Designing a nanobody against protoporphyrinogen oxidase

A surface that mixes charged and hydrophobic side chains poses a chemical problem: a binder must cover the greasy patches while compensating any charges that it removes from water. This largely helical site on protoporphyrinogen oxidase was such a surface. All structures and changes in binding described here were computed, not measured.

Target: MSTIYIPYGTTEGQTAKIAEFIADVVQAHGHQATAADIKDAGDVIPEGCDAVLVGASVHVGKHEKYVGDFVRKNRETLERLPSALFSVSMAAHGDTESAEGYVEKFEEETGWRPAQVGLFSGAIPYTHYGFVKRLIMKRIASSQGSTDTDTSRDYVYTEWDGVKQFAEDFLAKL

Starting nanobody: QVQLVESGGGLVQAEGSLRLSCLVSGDVSGLNIIGWYRQAPGKQREFVARIYEGGYLLYADSVRGRFTISKDNSKKTLYLQMGSLQPEDTAVYYCRLLYRKPYWGQGTQVTVSS

Computed backbone of the complex, before any changes:
């Protein structure tokens, strides 16, 4: 039995859902897991963790600054313990090169190069947007050739089997 | 305000069955991420089963093949059909909905006697 800490940052909420799903997968295999939004839980990895899975999402080509700050502060612990990153971006759906590039920038900026990286697709939750953001996101999606532009509904691109496999692969290496 | 109310718990003999229900009320447009957790006396709360976006189902290894999670969106109700119950399944079972933020029910006691 291992205790896994899953600190994350999120802008649109999908990274939080993915973090909780990973915690559920870890628990489904008989381990303990805590998924925690860094904004709520603070910027220090708790003592007694056996492994750490850091989550972040990409907006305007960058991961959340406060996740980068967390990684820099906890770098010694992240290098000592089994650790991984999962990166949530729209580019992970059909543009893997860009998604990999965002992670490379994050690694350079933080100085942490995790042994395992997961690239996961996010969502466009139009029904949670205000009017102005809804129009902006629709324009962006259309300019990228997407036909998922009905702003009265949410679009979820996350492939849960891939997230499950990432978590299971991580657990197998402990 | 969103409220979750579990029901269907009780005392049952080993190898028996129970069906739990969780009624969701309040300002909720859908049950996209909703599931069951349980807590046995002196233990931490643990994952049982959950439905994710797109209808993706995840079960704990300890209940796979014995429990079935389902929902009825029109009734705003989550179900857990529990079969082949064993004493180690004794716990308080909690419904949890993720709708912008997490919501928990008060729990329903399941007791499996040998």
């Amino acid at each position: 039995m291992s205790t896994i800490y899953i600190p994350y940052g999120t802008t649109e909420g999908q990274t939080a859902k993915i973090a909780e799903f990973i915690a559920d997968v870890v628990q489904a295999h008989g381990h303990q897991a805590t998924a925690a939004d860094i904004k709520d839980a603070g910027d220090v990895i708790p003592e007694g963790c056996d492994a750490v899975l850091v989550g972040a999402s990409v907006h305007v080509g960058k991961h959340e600054k406060y996740v980068g700050d967390f990684v820099r502060k906890n770098r010694e612990t992240l290098e000592r313990l089994p650790s991984a990153l999962f990166s949530v971006s729209m580019a992970a759906h059909g543009d893997t090169e860009s998604a990999e590039g965002y992670v490379e920038k994050f690694e350079e900026e933080t100085g942490w190069r995790p042994a395992q990286v997961g690239l996961f697709s996010g969502a466009i939750p139009y029904t949670h947007y205000g009017f102005v953001k809804r129009l902006i996101m629709k324009r962006i999606a259309s300019s990228q050739g997407s036909t998922d532009t009905d702003t009265s509904r949410d679009y979820v691109y996350t492939e849960w089997d891939g997230v499950k496999q990432f978590a299971e692969d991580f657990l197998a290496k402990l | 305000q969103v409220q979750l109310v579990e029901s269907g718990g009780g005392l049952v003999q080993a190898e028996g069955s129970l069906r739990l229900s969780c009624l969701v009320s309040g300002d909720v447009s859908g049950l996209n991420i909703i599931g069951w957790y349980r807590q046995a006396p002196g233990k931490q709360r643990e994952f049982v089963a959950r439905i994710y976006e797109g209808g993706y189902l995840l079960y704990a290894d300890s209940v796979r093949g014995r429990f079935t999670i389902s929902k009825d969106n029109s009734k705003k109700t989550l179900y857990l059909q529990m079969g082949s119950l064993q004493p180690e399944d004794t716990a308080v079972y909690y419904c949890r909905l993720l709708y912008r933020k997490p919501y928990w029910g008060q729990g329903t006691q399941v007791t499996v006697s040998s």

Numbering runs sequentially along each chain rather than by an antibody scheme. Each candidate was made by mutating the reference, the best nanobody so far, and compared with it.

1. The p.Tyr56Arg variant was predicted to bind far less tightly than the reference. In CDR2, Tyr56 had rested against the target's Phe21, Trp160 and Asp161, hydrogen-bonding to the last. Arginine gave no reliable binding pose, suggesting that a flexible cation could not replace the ring, even beside an aspartate.

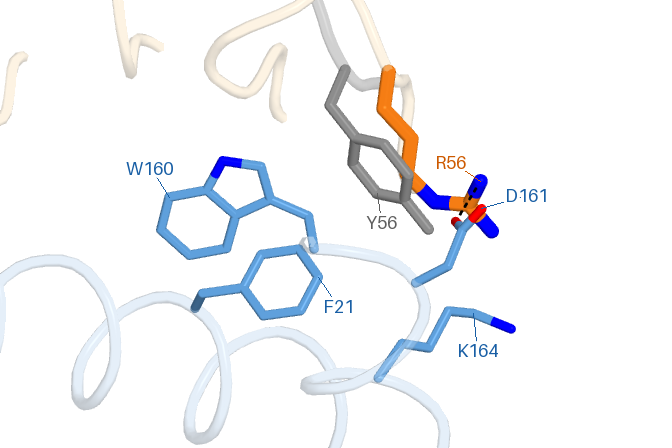
The p.Tyr56Arg site, with the old side chain gray, the new one orange, and target Phe21, Trp160, Asp161 and Lys164 blue. Here and below, any dashes link polar atoms that lie close in one sampled model; only those that persist from model to model count as bonds in the text.

2. The binder bearing p.Tyr56His/p.Leu58Phe was modelled as sticking far worse. Within CDR2, His56 kept the hydrogen bond to target Asp161 but left Trp160, while Phe58 exchanged target Lys164 for Ala28. The pose shifted, costing framework hydrogen bonds to target Asp24 and Gln27. Either the smaller ring at 56 or the added bulk at 58 could have been responsible.

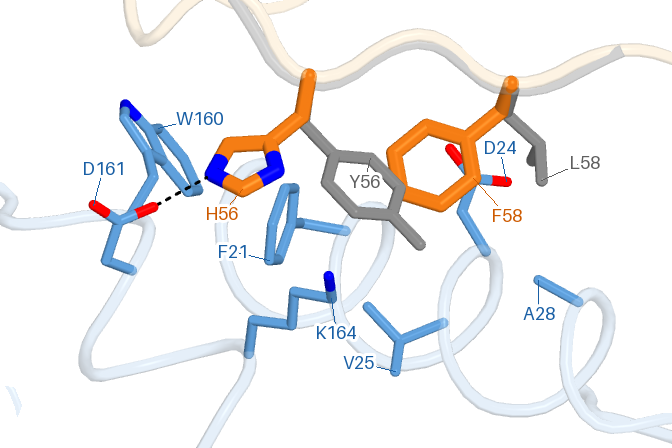
Mutations p.Tyr56His/p.Leu58Phe near target Phe21, Ala28, Trp160 and Asp161, with the old binder overlaid on the new pose.

3. With p.Ile33Leu/p.Leu58Phe, predicted affinity decreased. Leu33 in CDR1 touched target Lys17 as isoleucine had, while Phe58 lacked leucine's contact with target Lys164. The pose moved and the same framework bonds broke, although others formed. This recurrence pointed to Phe58 without isolating it.

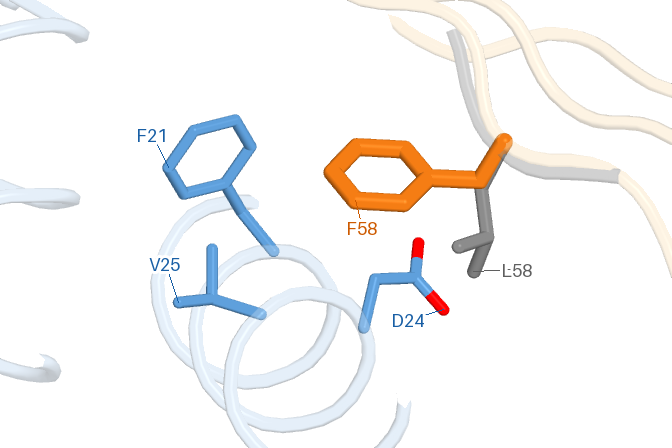
Mutation p.Leu58Phe beside target Phe21, Asp24 and Val25, with the old binder overlaid on the new pose.

4. The p.Glu53His/p.Leu58Met variant was expected to bind far more weakly. Glu53 in CDR2 had formed a salt bridge with target Lys17, a hydrogen bond to Gln14 and a backbone hydrogen bond to Trp160. Histidine removed the negative charge, methionine replaced a branched hydrophobe with a flexible one, and no dependable pose emerged.

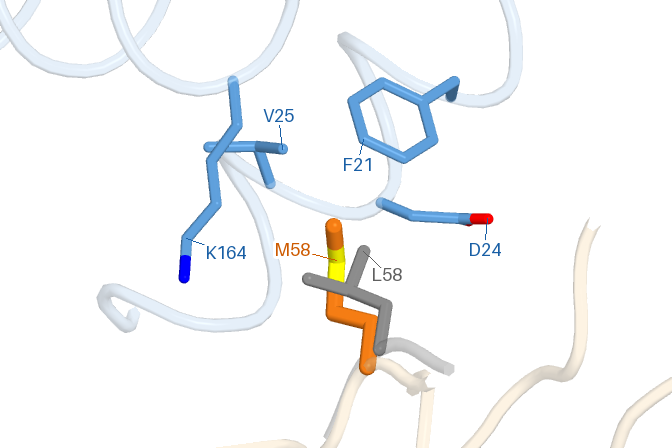
Mutation p.Leu58Met among target Phe21, Asp24, Val25 and Lys164.

5. The binder carrying p.Glu53Trp/p.Leu58Met was predicted to adhere far worse. It too could not be placed with confidence. A bulky, neutral indole could not reproduce the salt bridge to target Lys17, but Met58, shared with the previous candidate, remained another possible cause.

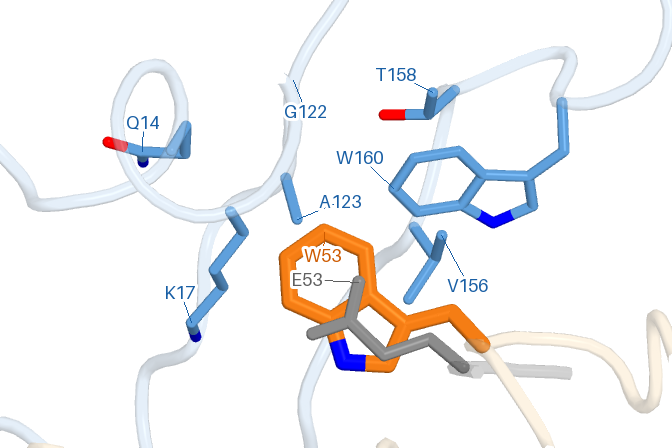
Mutation p.Glu53Trp with target Gln14, Lys17, Val156 and Trp160.

6. As a result of p.Tyr99Asp/p.Arg100Asp, computed affinity increased, and this candidate became the reference. In CDR3, Arg100 had leaned on target His128, whereas Tyr99 had no persistent partner. Neither aspartate made a steady contact at this stage, so direct contacts did not explain the gain. The loop's more negative charge may have contributed.

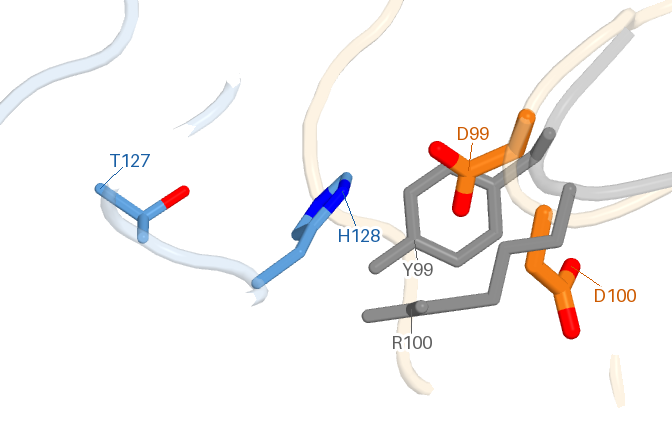
Mutations p.Tyr99Asp/p.Arg100Asp with target Thr127 and His128.

7. The p.Tyr59Phe/p.Leu98Ser variant was predicted to bind about as well as the reference, which stayed unchanged. Either ring at CDR2 position 59 only grazed target Ala28. In CDR3, Ser98 gave up leucine's packing against target Lys17 and merely brushed Glu20, suggesting that the leucine had contributed little.

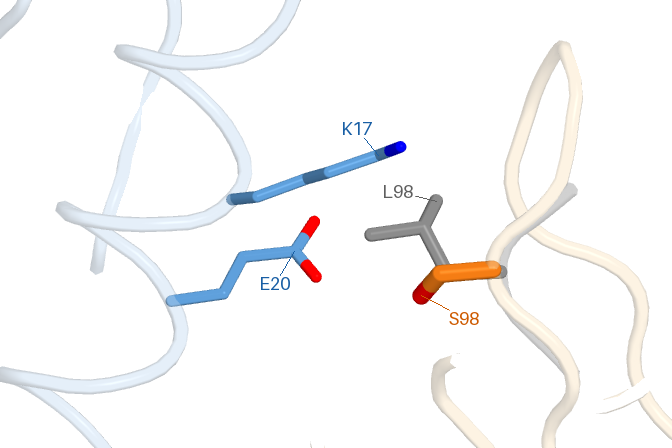
Mutation p.Leu98Ser beside target Lys17 and Glu20.

8. The binder bearing p.Leu31Ile/p.Ile33Asn was modelled as sticking better and became the reference. In CDR1, position 31 had no lasting target contact before or after, and Asn33 only skimmed target Lys17, where isoleucine had packed. Binder Glu53 also lost its bond to target Gln14, and binder Leu58 its contact with target Phe21. These losses did not explain the improvement, though a small polar residue may have suited the charged surroundings.

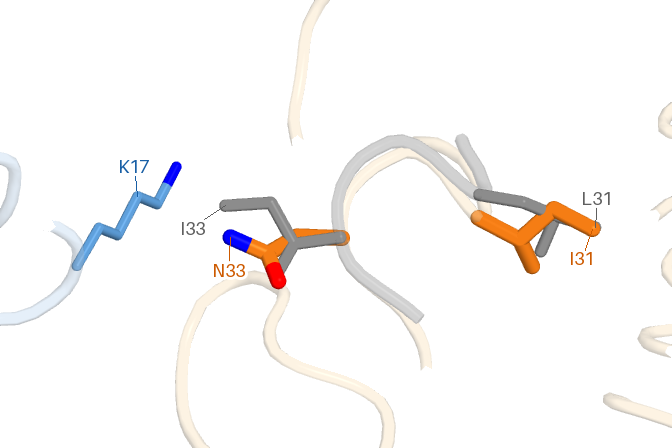
Mutations p.Leu31Ile/p.Ile33Asn with target Lys17.

9. Following p.Asn33Ile/p.Pro102Ala, predicted affinity fell. Ile33 again lay against target Lys17, and binder Glu53 recovered its bond to target Gln14. Neither residue at CDR3 position 102 steadily touched the target. The result was consistent with a preference for Asn33, although removing proline might also have loosened the loop.

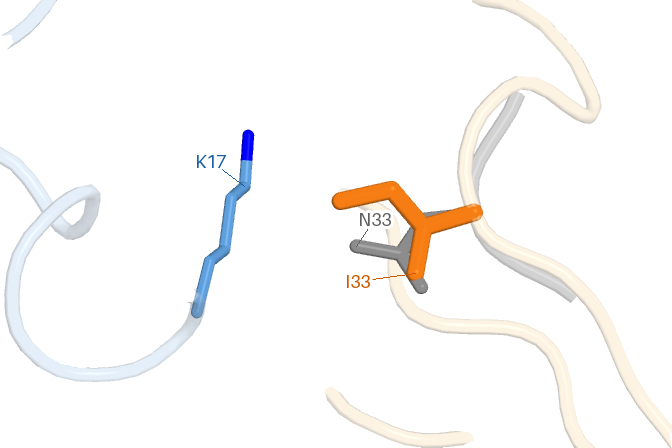
Mutation p.Asn33Ile next to target Lys17.

10. The p.Leu58Glu/p.Arg96Asn variant was expected to bind far less tightly. No trustworthy pose resulted. Leu58 had covered target Asp24, Val25 and Lys164, so glutamate would have brought a charge near both an acid and a hydrophobe. In CDR3, Asn96 could not retain arginine's salt bridge to target Glu20. Both were plausible liabilities.

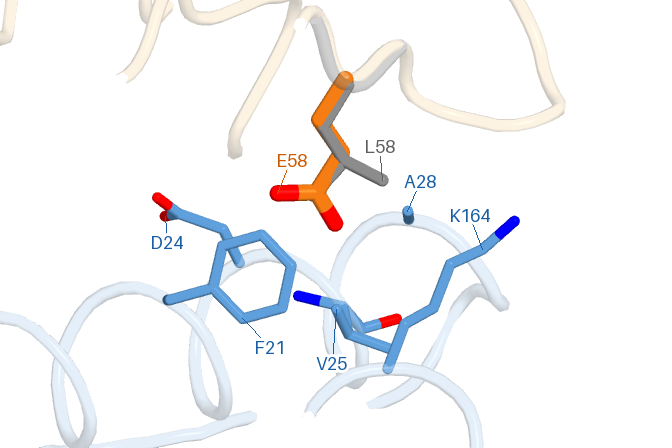
Mutation p.Leu58Glu near target Asp24, Val25 and Lys164, with the variant overlaid on the earlier pose.

11. The binder carrying p.Arg50Phe/p.Tyr56His was predicted to hold the target less well. Arg50 in CDR2 had formed salt bridges with target Glu20 and Asp24, whereas phenylalanine scarcely reached Asp24. Here His56 preserved all of tyrosine's partners, making the missing bridges the likelier cause, though several contacts elsewhere also disappeared.

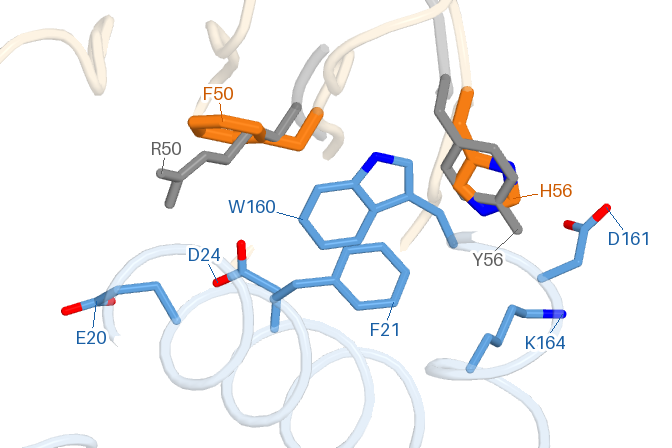
Mutations p.Arg50Phe/p.Tyr56His with target Glu20, Phe21, Asp24, Trp160 and Asp161.

12. With p.Asn33Gln/p.Glu53Gln, computed affinity declined. The longer Gln33 settled against target Lys17. Gln53 kept the backbone hydrogen bond to target Trp160 and added a bond to Gln14, but lost the Lys17 salt bridge. Because glutamine resembles glutamate in shape, charge seemed important, although Gln33 could have shared the blame.

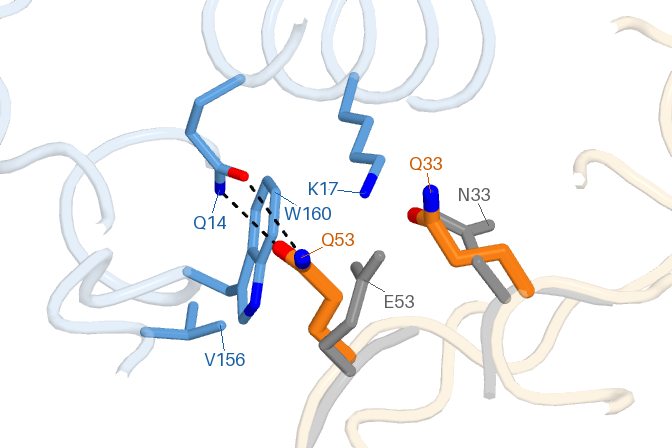
Mutations p.Asn33Gln/p.Glu53Gln among target Gln14, Lys17, Val156 and Trp160.

13. The p.Leu58Asn/p.Leu98Pro variant was predicted to bind much more weakly. The leucines had respectively contacted the target's Val25 patch and Lys17, and the candidate had no reliable pose. Asparagine may have been too polar for that patch, or proline may have distorted CDR3.

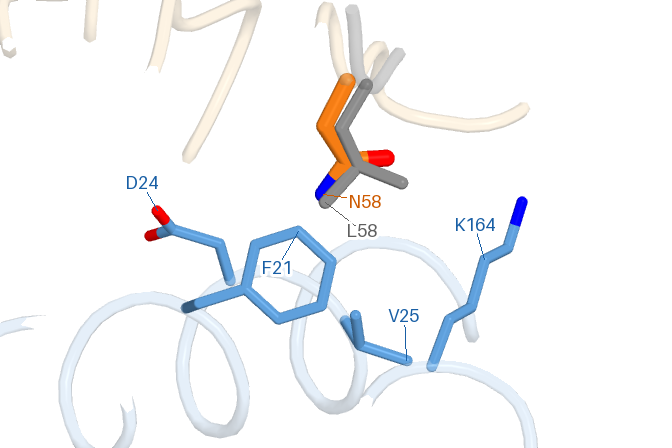
Mutation p.Leu58Asn with target Phe21, Asp24, Val25 and Lys164.

14. The binder bearing p.Glu53Asp was modelled as sticking about equally well, and the mutation was not kept. Though shorter, aspartate preserved the salt bridge to target Lys17, the packing on Val156 and the backbone hydrogen bond to Trp160. Charge apparently mattered more than exact length.

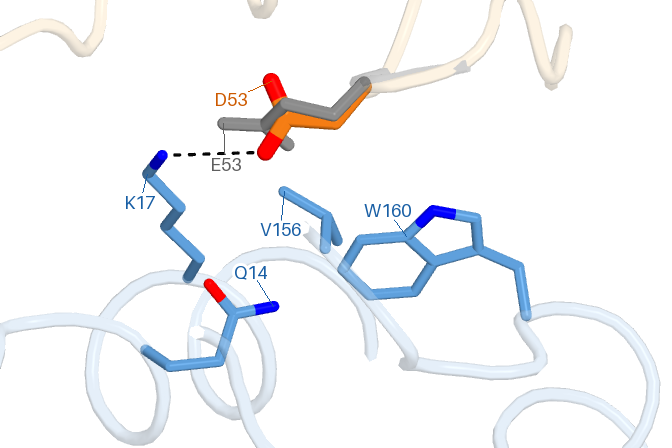
Mutation p.Glu53Asp beside target Gln14, Lys17, Val156 and Trp160.

15. After p.Ser29Thr, predicted affinity roughly held, and the reference stood. Ser29 in CDR1 had hydrogen-bonded to target His128, which threonine touched only lightly. That bond was probably worth little, as is common where water can substitute.

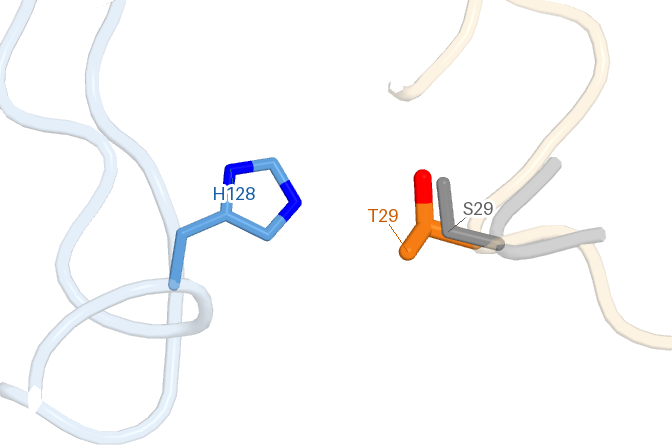
Mutation p.Ser29Thr near target His128.

16. The p.Leu98Tyr variant was expected to bind more tightly and became the reference. Leucine had packed against only target Lys17, whereas tyrosine spanned Ala16, Lys17 and Glu20, probably covering the helix more effectively with its broad ring. Binder Ser29 also gained a hydrogen bond to target Thr127, and binder Asp100 a contact with target His128.

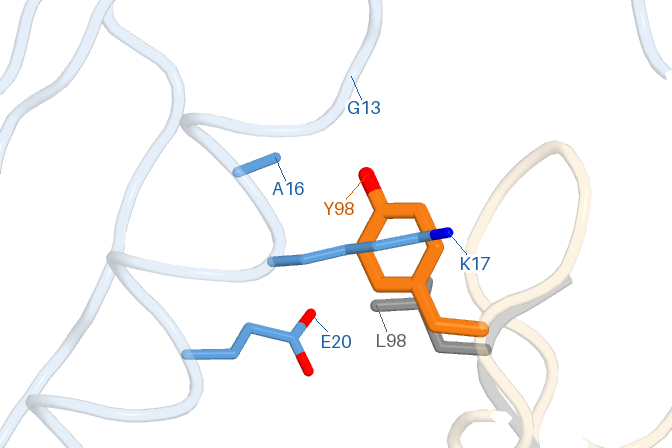
Mutation p.Leu98Tyr with target Gly13, Ala16, Lys17 and Glu20.

The best design was candidate 16, which carried p.Leu31Ile/p.Ile33Asn/p.Leu98Tyr/p.Tyr99Asp/p.Arg100Asp and was predicted to bind far better than the starting nanobody.

Final nanobody: QVQLVESGGGLVQAEGSLRLSCLVSGDVSGINNIGWYRQAPGKQREFVARIYEGGYLLYADSVRGRFTISKDNSKKTLYLQMGSLQPEDTAVYYCRLYDDKPYWGQGTQVTVSS

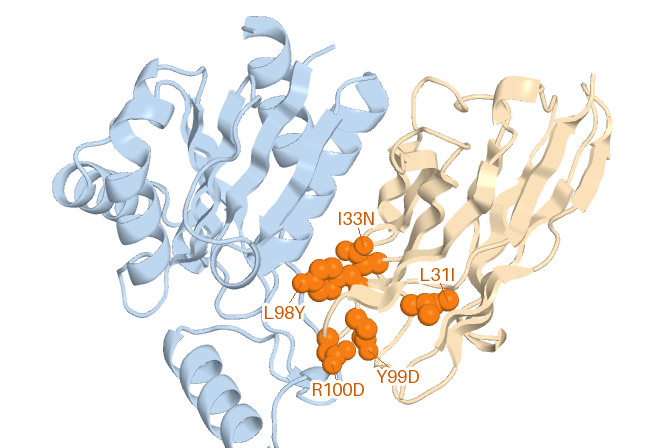
The final complex, with the target pale blue, the binder pale orange and side chains that differ from the start as orange spheres.

The predictions favored a binder that matched the target's helical charges: Arg50 against target Glu20 and Asp24, Arg96 against target Glu20, and either acid at 53 against target Lys17. They also favored aromatic cover, with binder Tyr52 and Tyr56 on target Phe21 and Trp160, and binder Tyr98 across target Ala16, Lys17 and Glu20. Binder Leu58 covered the target's Val25 patch, while framework Tyr37, Phe47 and Asp61 engaged the stretch from target Asp24 to Ala28. Those framework residues and Tyr52 were never varied.

At the binder's margins, the predictions favored Ile31 with Asn33, and Asp99 with Asp100, although these gains arose only in pairs. Both aspartates contacted target His128 in the final model. The predictions disfavored arginine at 56 and every candidate that replaced Leu58 or removed the charge at 50, 53 or 96, with the caution that those replacements always came with a second mutation.